Design review: a three-helix minibinder against homoserine dehydrogenase

Target, homoserine dehydrogenase from Chloroflexota (possibly one domain of it): MTALAKSKGKSFRHESTVLGGAPVFSVMREAFPLAELESFKGIFNATTNVILSLMENGEKYEDAVKYAQSIGLAETDPTNDVDGWDAAIKVAALVTVLWDTPMTPQQVNPTGIRGITPEMIAKAKAEGKRYKLVCSAEKVGDKVEASVAPQLVDSASPLYGMMNSSTGITFRTDVILDYSIVLSEKPGMKGGPLETAYGLFADFVNVVK

Starting minibinder, 76 residues: SIWDLVDEVENLLEENAALAKRKGDRELTREVRIFLRQFRRYRKKVTHSTPEMEYYLREMIKFLRIARAQLRRAIQ

Structure prediction before any mutation:
């Protein structure tokens, strides 16, 4: 199997799971076919976003993790989520496809949310800011710099309002306007794992034909 | 095999529909049953396997299991 075939297969597997089946790659291709992508920034892991949102309401880290486990967003061993590896896989997939540049999650080298303390949350809240597990990548010369780490965001950031299980991405291109896709939490099934599975089904249907 | 993956997705959709019904959530039950009906129709069109097709099926299984766990807990 050639490196190109492996790269394309890897890219397909990650496109639909980055934002629960949202057509991230198709939107960039169709909306801005001549645009040069400069960077992206987003929230790609719903589990850690729920945990951080609960901690903003005063919940302890351990209790927030237990809650995420109780609703099926986190496994018994939550390491892949809380240490940022799920997010890193998604960043690596996007970099690989959007810039045709191979990247592994190990190269992203994520920092998770375990180091976020109630004192840090309280200080952020007093300043009108929120901690988010921010996923980002930027084209710098001929290289791509990628990151998964907790960052403070203020109300001017499109990430600020992405609470609970919401996820999203903001693209910056050489075109004047930034472009954002947000998957907002909705009552009932929508915004949860069943909606994610339905988006993956739509992608499956497209590759079967 | 891809046929094992297709069977597992269908089984999980059936389980999720039954759990949504036990929860008494009429809207969710309808939505999952629509999903199941569509999946049953499209599985008949599968004539081959590719790594990409198997990837999407495996990811569907992951999220359907998460949904099943959520519904099981909500019923308790």
């Amino acid at each position: 199997m050639t490196a190109l075939a492996k790269s394309k297969g890897k890219s397909f597997r990650h496109e639909s799971t980055v934002l629960g089946g949202a057509p991230v790659f198709s939107v960039m291709r169709e909306a801005f076919p001549l645009a040069e992508l400069e960077s992206f920034k987003g929230i790609f892991n719903a589990t850690t976003n729920v945990i951080l949102s609960l901690m903003e309401n005063g919940e302890k880290y351990e209790d927030a993790v237990k809650y995420a486990q109780s609703i099926g967003l986190a496994e018994t061993d939550p390491t892949n989520d809380v240490d940022g590896w799920d997010a890193a896989i998604k960043v690596a997939a996007l970099v690989t496809v959007l810039w045709d540049t191979p990247m592994t999650p190990q190269q992203v080298n994520p920092t998770g949310i375990r180091g976020i303390t109630p004192e840090m949350i309280a200080k952020a809240k007093a300043e009108g800011k929120r901690y988010k597990l921010v996923c980002s990548a930027e084209k710098v010369g001929d290289k791509v710099e990628a990151s998964v780490a907790p960052q403070l965001v203020d109300s001017a950031s499109p990430l600020y309002g992405m609470m609970n299980s919401s996820t999203g991405i903001t693209f910056r291109t050489d075109v004047i306007l930034d472009y954002s896709i947000v998957l907002s939490e909705k009552p009932g099934m929508k915004g949860g794992p069943l909606e994610t599975a339905y988006g993956l089904f739509a992608d499956f249907v497209n590759v079967v034909k | 095999s891809i046929w094992d993956l297709v069977d597992e997705v269908e089984n999980l959709l059936e389980e999720n529909a039954a759990l949504a019904k036990r929860k008494g959530d009429r809207e969710l039950t309808r939505e999952v049953r629509i999903f199941l009906r569509q999946f049953r129709r499209y599985r008949k069109k599968v004539t081959h396997s590719t790594p990409e097709m198997e990837y999407y099926l495996r990811e569907m299984i992951k999220f359907l299991r998460i949904a099943r766990a959520q519904l099981r807990r909500a019923i308790q």

Homoserine dehydrogenase makes homoserine, a precursor of threonine and methionine. The structures and binding outcomes below were all computed from predicted interfaces; none has been measured.

The site was largely a greasy helical surface on the target, running from Pro193 to Val208. In the starting design, binder helix 2 laid Phe35, Gln38, Phe39 and Tyr42 along target residues Ala197, Tyr198, Phe201 and Val205. Binder helix 3 covered the neighbouring strip, with Tyr56, Leu57, Met60 and Phe63 reaching target residues Pro193, Leu200 and Phe204. Charged target residues, including Asp81, Asp86 and Lys90, lay near helix 3. The starting design was the first current lead.

1. The first mutant carried p.Lys45Tyr + p.Phe63Trp. For this variant, the predicted strength of binding persisted, about level with the current lead, which stayed in place. Binder residue 45, in a loop, only grazed target Val208 before and after. On helix 3, Phe63 had packed against target Pro193, Thr196 and Leu200; Trp63 kept the first two, exchanged Leu200 for Ala46 and Ala197, and Ala67 of the binder lost its touch on Pro193. One large aromatic replaced another, which may be why little changed.

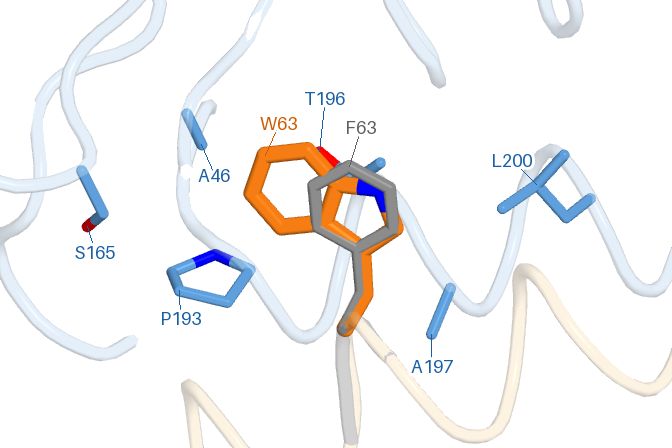
Close-up of p.Phe63Trp, with the old side chain in gray, the new one in orange and target residues Ala46, Ser165, Pro193, Thr196, Ala197 and Leu200 in blue. Throughout, dashed lines are the polar contacts of just the one model drawn; the text counts only contacts that most of the models share.

2. The next mutant joined p.Tyr42Trp + p.Phe63Ala. Its predicted interface score was likely worse than that of the current lead, which was kept. Tyr42, on helix 2, had packed against target Phe201 and Val205, and Phe63 against Pro193, Thr196 and Leu200. The model gave no trustworthy placement for the mutant, so its new contacts cannot be read. Alanine's small side chain probably left the surface near residue 63 poorly covered, but the two swaps were not separated.

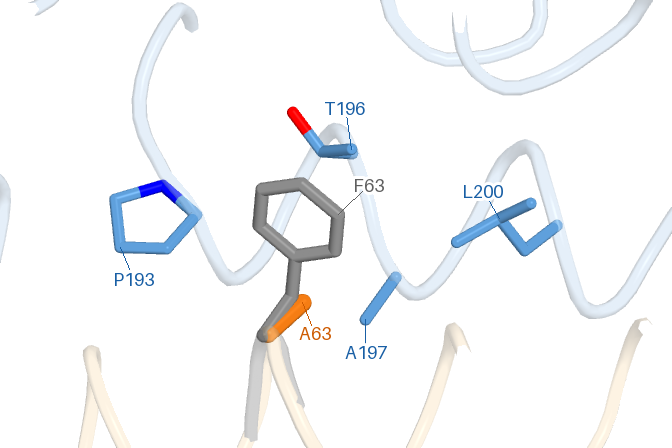
Close-up of p.Phe63Ala, laid onto the earlier design's pose, with target residues Pro193, Thr196, Ala197 and Leu200.

3. This mutant paired p.Tyr55Leu + p.Arg73Glu, both on helix 3. With these swaps, the binder was predicted to hold the target about as firmly as before, and the current lead did not change. Tyr55 had packed on target Thr17, which Leu55 merely brushed. Residue 73 had no lasting contact in either form, while Arg65 of the binder gained packing on target Ile71. The swaps probably mattered little because neither residue had much contact to lose.

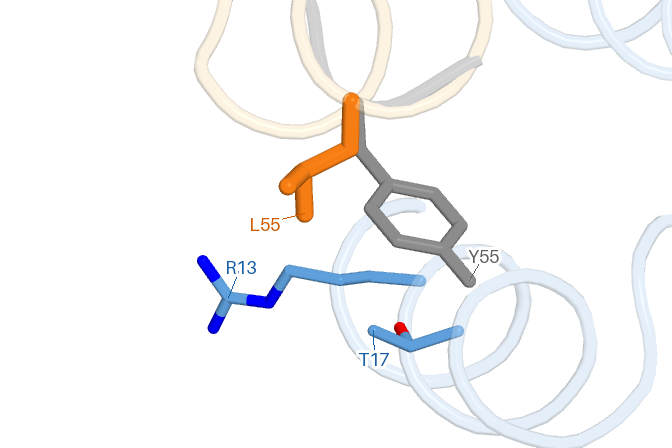
Close-up of p.Tyr55Leu, with target residues Arg13 and Thr17.

4. Two more helix 3 swaps came together, p.Tyr56Leu + p.Phe63Tyr. Probably, they left the binder binding the target more tightly, a plain predicted gain, and this mutant became the current lead. Leu56 kept the old tyrosine's packing on target Asp203 and Phe204 but gave up Leu200 and Val207, the latter picked up by binder Met53. Tyr63 kept all of Phe63's contacts and added target Ala197. The wider contact at 63 may have helped, though the pair was never split.

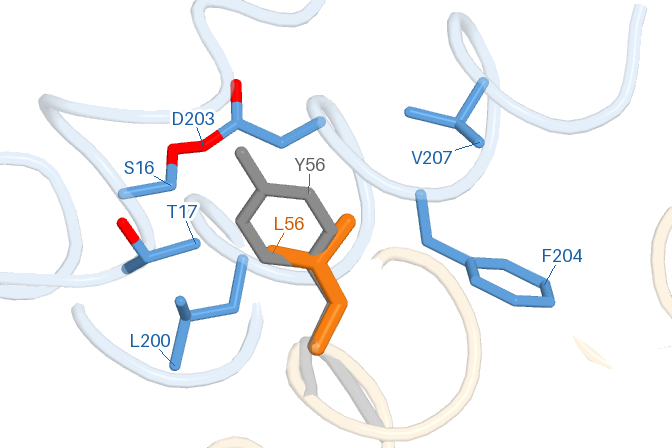
Close-up of p.Tyr56Leu, with target residues Ser16, Thr17, Leu200, Asp203, Phe204 and Val207.

5. The new lead was then altered by p.Lys45Arg + p.Ile66Leu. Its predicted grip on the target was thereby kept about as it was, and the lead stood. Arg45 packed on target Val208, which Lys45 had only skimmed. On helix 3, Leu66 held target Ser165 and Pro193 but lost Leu73. Elsewhere, binder Glu59 lost its salt bridge with target Lys90 along with an unfavourable closeness to Asp86, and Lys62 lost its salt bridge with Asp81. These mixed changes perhaps offset one another.

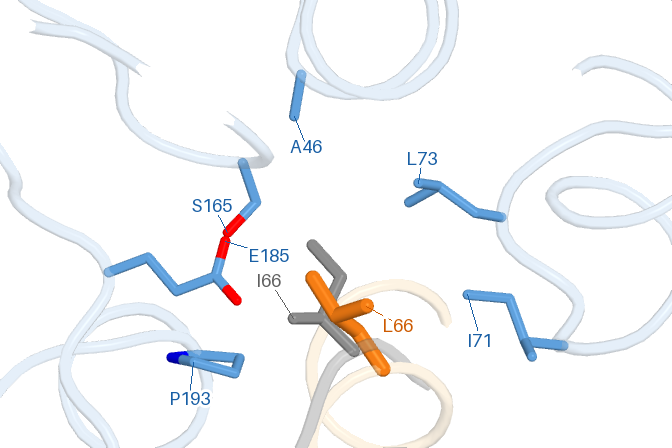
Close-up of p.Ile66Leu, with target residues Ala46, Ile71, Leu73, Ser165, Glu185 and Pro193.

6. Next came p.Leu57Lys + p.Lys62Glu on helix 3. For this variant, the predicted strength of binding shrank greatly, and the lead was retained. Leu57 had packed on target Phe204, while Lys62 had formed salt bridges with target Asp81 and Asp86. No reliable pose emerged for the mutant. The likeliest reason is charge: glutamate at 62 would meet two acidic target residues where lysine had met them with opposite charge. The share due to Lys57 is unknown.

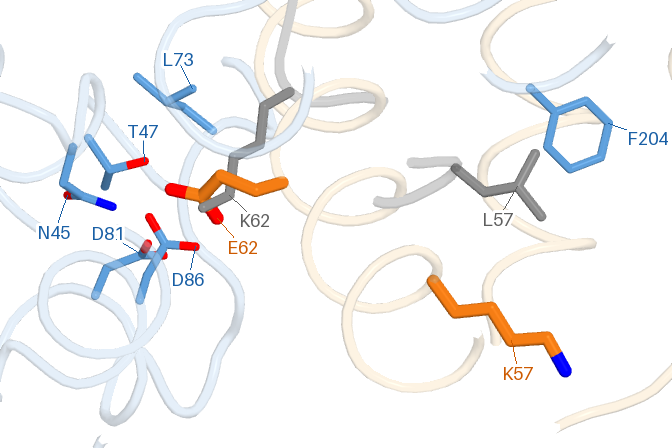
Close-up of p.Leu57Lys + p.Lys62Glu, laid onto the earlier design's pose, with target residues Asn45, Thr47, Leu73, Asp81, Asp86 and Phe204.

7. This mutant replaced two charged helix 3 residues with p.Glu59Phe + p.Lys62Ile. Its predicted interface score was likely far better than that of the current lead, whose place it took. Glu59 had touched target Leu200, bridged to Lys90 and sat near like-charged Asp86. Phe59 packed on target Ile89, Ala92, Ala93, Thr96 and Leu200, and Ile62 gave up its lysine's salt bridges to pack on Ile89. The binder also shifted, bringing its Leu28, Glu31 and Phe35 onto target Phe12. Greasy side chains probably suited this largely nonpolar patch better, but the swaps shared the result.

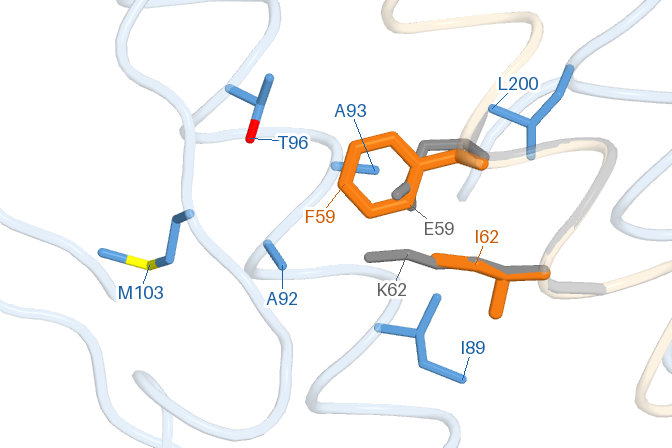
Close-up of p.Glu59Phe + p.Lys62Ile, with target residues Ile89, Ala92, Ala93, Thr96, Met103 and Leu200.

8. The swaps here were p.Met53Pro + p.Phe59Tyr, again on helix 3. With them, the binder was predicted to hold the target far less firmly, and the lead remained. Pro53 kept Met53's packing on target Phe204 and added Val207 and Val208. Tyr59 gained a hydrogen bond to target Thr96 but no longer packed on Ile89 or Ala92, and binder Leu28, Glu31 and Phe35 all left Phe12. The lost nonpolar contact probably outweighed the new hydrogen bond, although proline's own effect cannot be told apart.

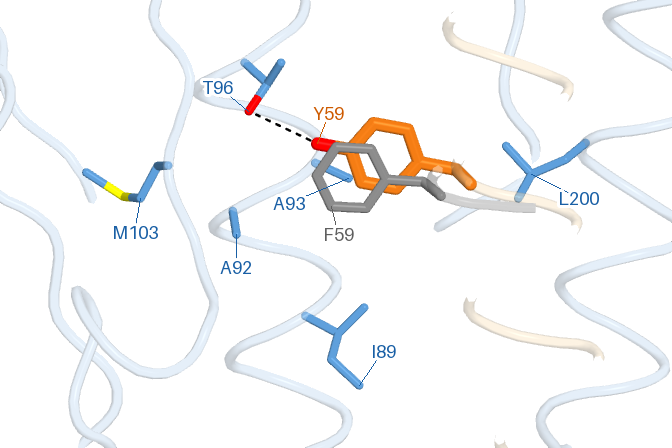
Close-up of p.Phe59Tyr, with target residues Ile89, Ala92, Ala93, Thr96, Met103 and Leu200.

9. This mutant combined p.Phe59Glu + p.Tyr63Phe. Probably, it left the binder binding the target far less tightly, so the lead was unchanged. Glu59 kept only target Leu200 from Phe59's packing and came near like-charged Asp86. In the lead, Tyr63 had hydrogen-bonded to Asp86, through both its side chain and its backbone; Phe63 could not, and it also lost packing on Ile89, Lys90 and Ala197. The pose shifted, and Leu28 and Glu31 moved from target Phe12 to Met189. Placing a charge on a greasy patch likely contributed.

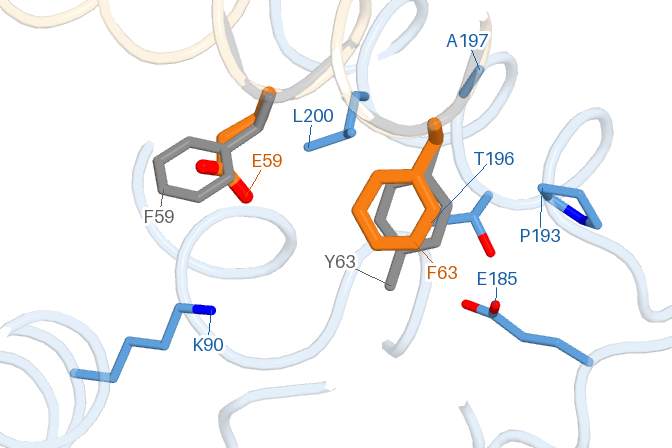
Close-up of p.Phe59Glu + p.Tyr63Phe, with target residues Lys90, Glu185, Pro193, Thr196, Ala197 and Leu200.

10. The lead was next altered by p.Arg30Tyr + p.Tyr55Thr. Its predicted grip on the target was thereby loosened greatly, and the mutant was set aside. Residue 30, on helix 2, made no steady target contact in either form. In the shifted pose of the lead, Tyr55 packed on target Thr96, Val97, Asp100 and Pro102 and hydrogen-bonded to Asp100; Thr55 kept only Thr96. The smaller side chain probably covered too little of this patch.

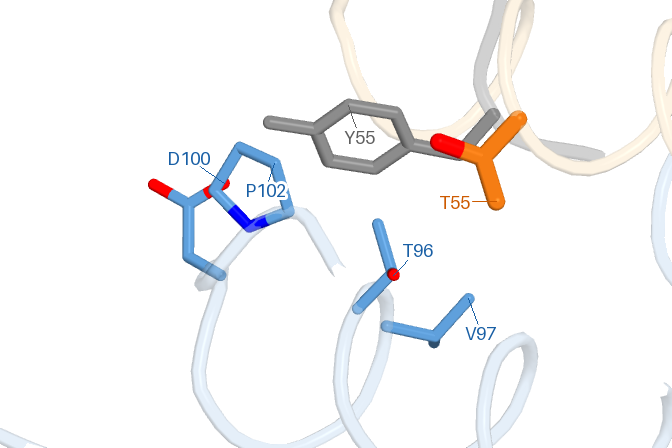
Close-up of p.Tyr55Thr, with target residues Thr96, Val97, Asp100 and Pro102.

11. Two helix 3 swaps followed, p.Glu52Lys + p.Ala67Gly. For this variant, the predicted strength of binding shrank greatly, leaving the lead in place. Glu52 had formed a salt bridge with target Arg29 while packing on Val97 and Val207. Lys52 kept the packing and hydrogen-bonded to the backbone of Val97, but lost the bridge. Gly67 only skimmed target Pro193 and Leu194, where Ala67 had packed, and binder Tyr55 lost its hydrogen bond to Asp100. Replacing an attraction to Arg29 with like charge probably hurt.

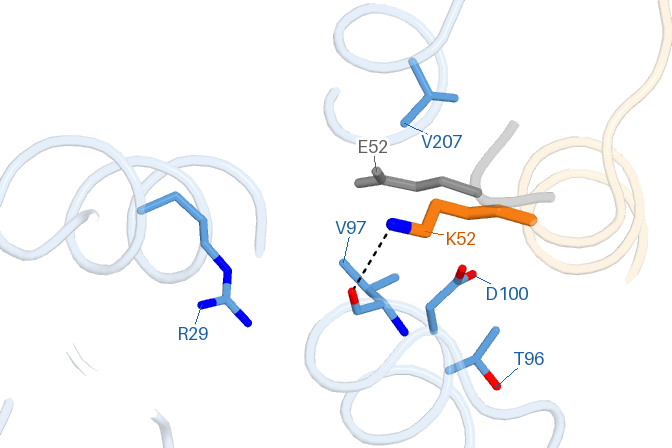
Close-up of p.Glu52Lys, with target residues Arg29, Thr96, Val97, Asp100 and Val207.

12. This mutant put an acid on each of two helices with p.Tyr42Glu + p.Phe59Glu. Its predicted interface score was likely far worse than that of the lead, which was kept. Glu42 still lay against target Phe201 and Val205. Glu59 formed a salt bridge with target Lys90, yet it sat near Asp86 and retained only Leu200 from Phe59's packing. The pose shifted, and the binder's contacts with Phe12 disappeared. One salt bridge probably did not repay the lost greasy contact.

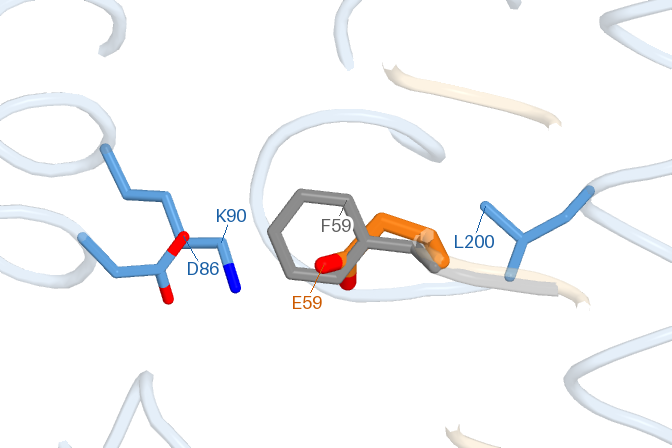
Close-up of p.Phe59Glu, with target residues Asp86, Lys90 and Leu200.

13. Here the swaps were p.Val32Gly on helix 2 + p.Tyr63Phe on helix 3. With them, the binder was predicted to hold the target far less firmly, and the lead stood. Val32 had packed on target Phe12 and Leu194; Gly32 had no steady contact. Phe63 kept Pro193, Thr196, Ala197 and Leu200 and added Phe25, but lost the hydrogen bonds to Asp86. The pose moved, and Leu28, Glu31 and Phe35 came off Phe12. Glycine, lacking a side chain, likely weakened the helix 2 contact.

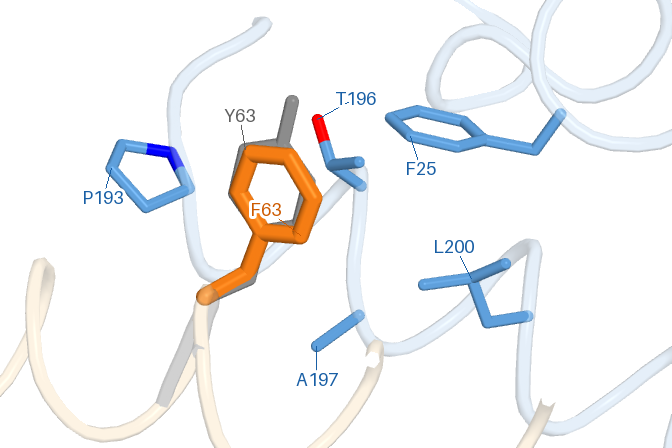
Close-up of p.Tyr63Phe, with target residues Phe25, Pro193, Thr196, Ala197 and Leu200.

14. The next mutant held p.Phe59Leu + p.Gln70Met. Probably, it left the binder binding the target far less tightly, and the lead was not replaced. Leu59 packed on target Leu200 alone, without Ile89, Ala92, Ala93 or Thr96. Met70 kept Gln70's packing on Pro193 and exchanged Glu75 for Met189. The pose shifted and the Phe12 contacts were lost again. Leucine is greasy too, but it is smaller than phenylalanine and not aromatic, which may explain the poorer coverage.

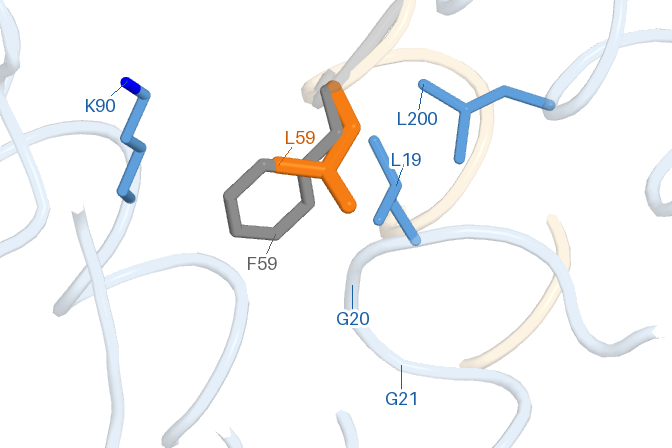
Close-up of p.Phe59Leu, with target residues Leu19, Gly20, Gly21, Lys90 and Leu200.

15. The lead was then altered by p.Phe59Glu + p.Ala67Leu. Its predicted grip on the target was thereby loosened greatly, and the lead held its place. Leu67 packed on the same target residues as Ala67, Pro193 and Leu194. Glu59 bridged to target Lys90 but kept only Leu200 from Phe59's packing. The binder shifted, and its Leu28 and Glu31 left Phe12. Since the contacts at 67 were unchanged, the loss of greasy contact at 59 is the likelier cause.

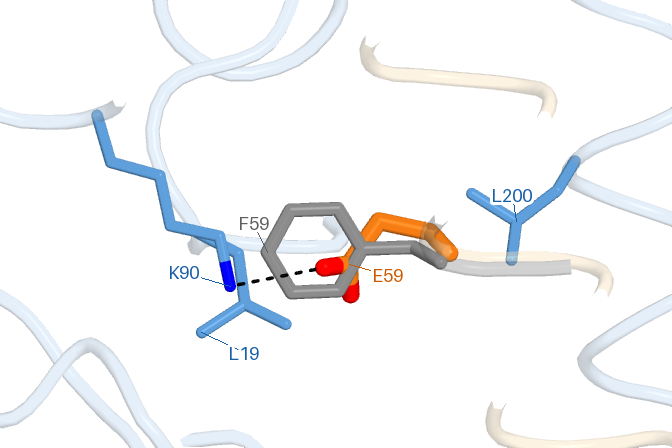
Close-up of p.Phe59Glu, with target residues Leu19, Lys90 and Leu200.

16. This mutant carried p.Asn16Ser on helix 1 + p.Val46Phe in the loop before helix 3. For this variant, the predicted strength of binding grew plainly, and it became the current lead. Asn16 had packed on target Leu194; Ser16 made no steady contact, and binder Leu28 also left Leu194. Phe46 packed on the same pair as Val46, target Phe204 and Val208. Its larger aromatic side chain may have covered them better, though the contacts alone do not settle the matter.

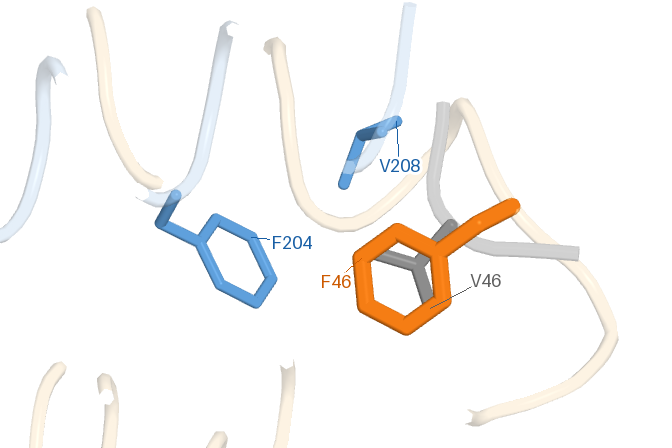
Close-up of p.Val46Phe, with target residues Phe204 and Val208.

The last mutant was the overall best, predicted to bind far better than the starting design. It carried p.Asn16Ser + p.Val46Phe + p.Tyr56Leu + p.Glu59Phe + p.Lys62Ile + p.Phe63Tyr.

Final design: SIWDLVDEVENLLEESAALAKRKGDRELTREVRIFLRQFRRYRKKFTHSTPEMEYLLRFMIIYLRIARAQLRRAIQ

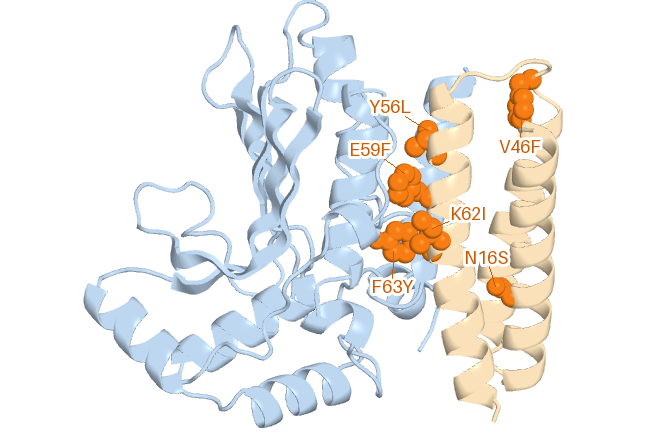
The whole final complex, with the target in pale blue, the binder in pale orange and the side chains that differ from the start as orange spheres.

What this target wants from a binder, as far as the predictions go, is a broad greasy face with a few well-placed polar contacts. Position 59 carries the clearest lesson. The predictions favor phenylalanine there, against target Ile89, Ala92, Ala93 and Thr96; mutants with tyrosine, leucine or glutamate all fell far behind, glutamate with three different partners. Each also carried a second swap, so the size of the effect at 59 alone is uncertain.

At 63, they favor tyrosine, which packs on Pro193, Thr196 and Leu200 and hydrogen-bonds to Asp86. Isoleucine at 62 came in with Phe59 and shares its credit; glutamate there is best avoided near Asp81 and Asp86. A large aromatic at 46 looks useful over Phe204 and Val208, and leucine at 57 is worth keeping against Phe204.

Tyrosine at 55 seems worth keeping in the shifted pose, where it meets Val97, Asp100 and Pro102, although leucine cost little in the earlier one. An acid at 52 suits Arg29. On helix 2, the predictions favor keeping Leu28, Val32 and Phe35 against Phe12, and Tyr42 against Phe201 and Val205. Above all, they advise against trading greasy contact for a lone charge or a much smaller side chain in the middle of this surface.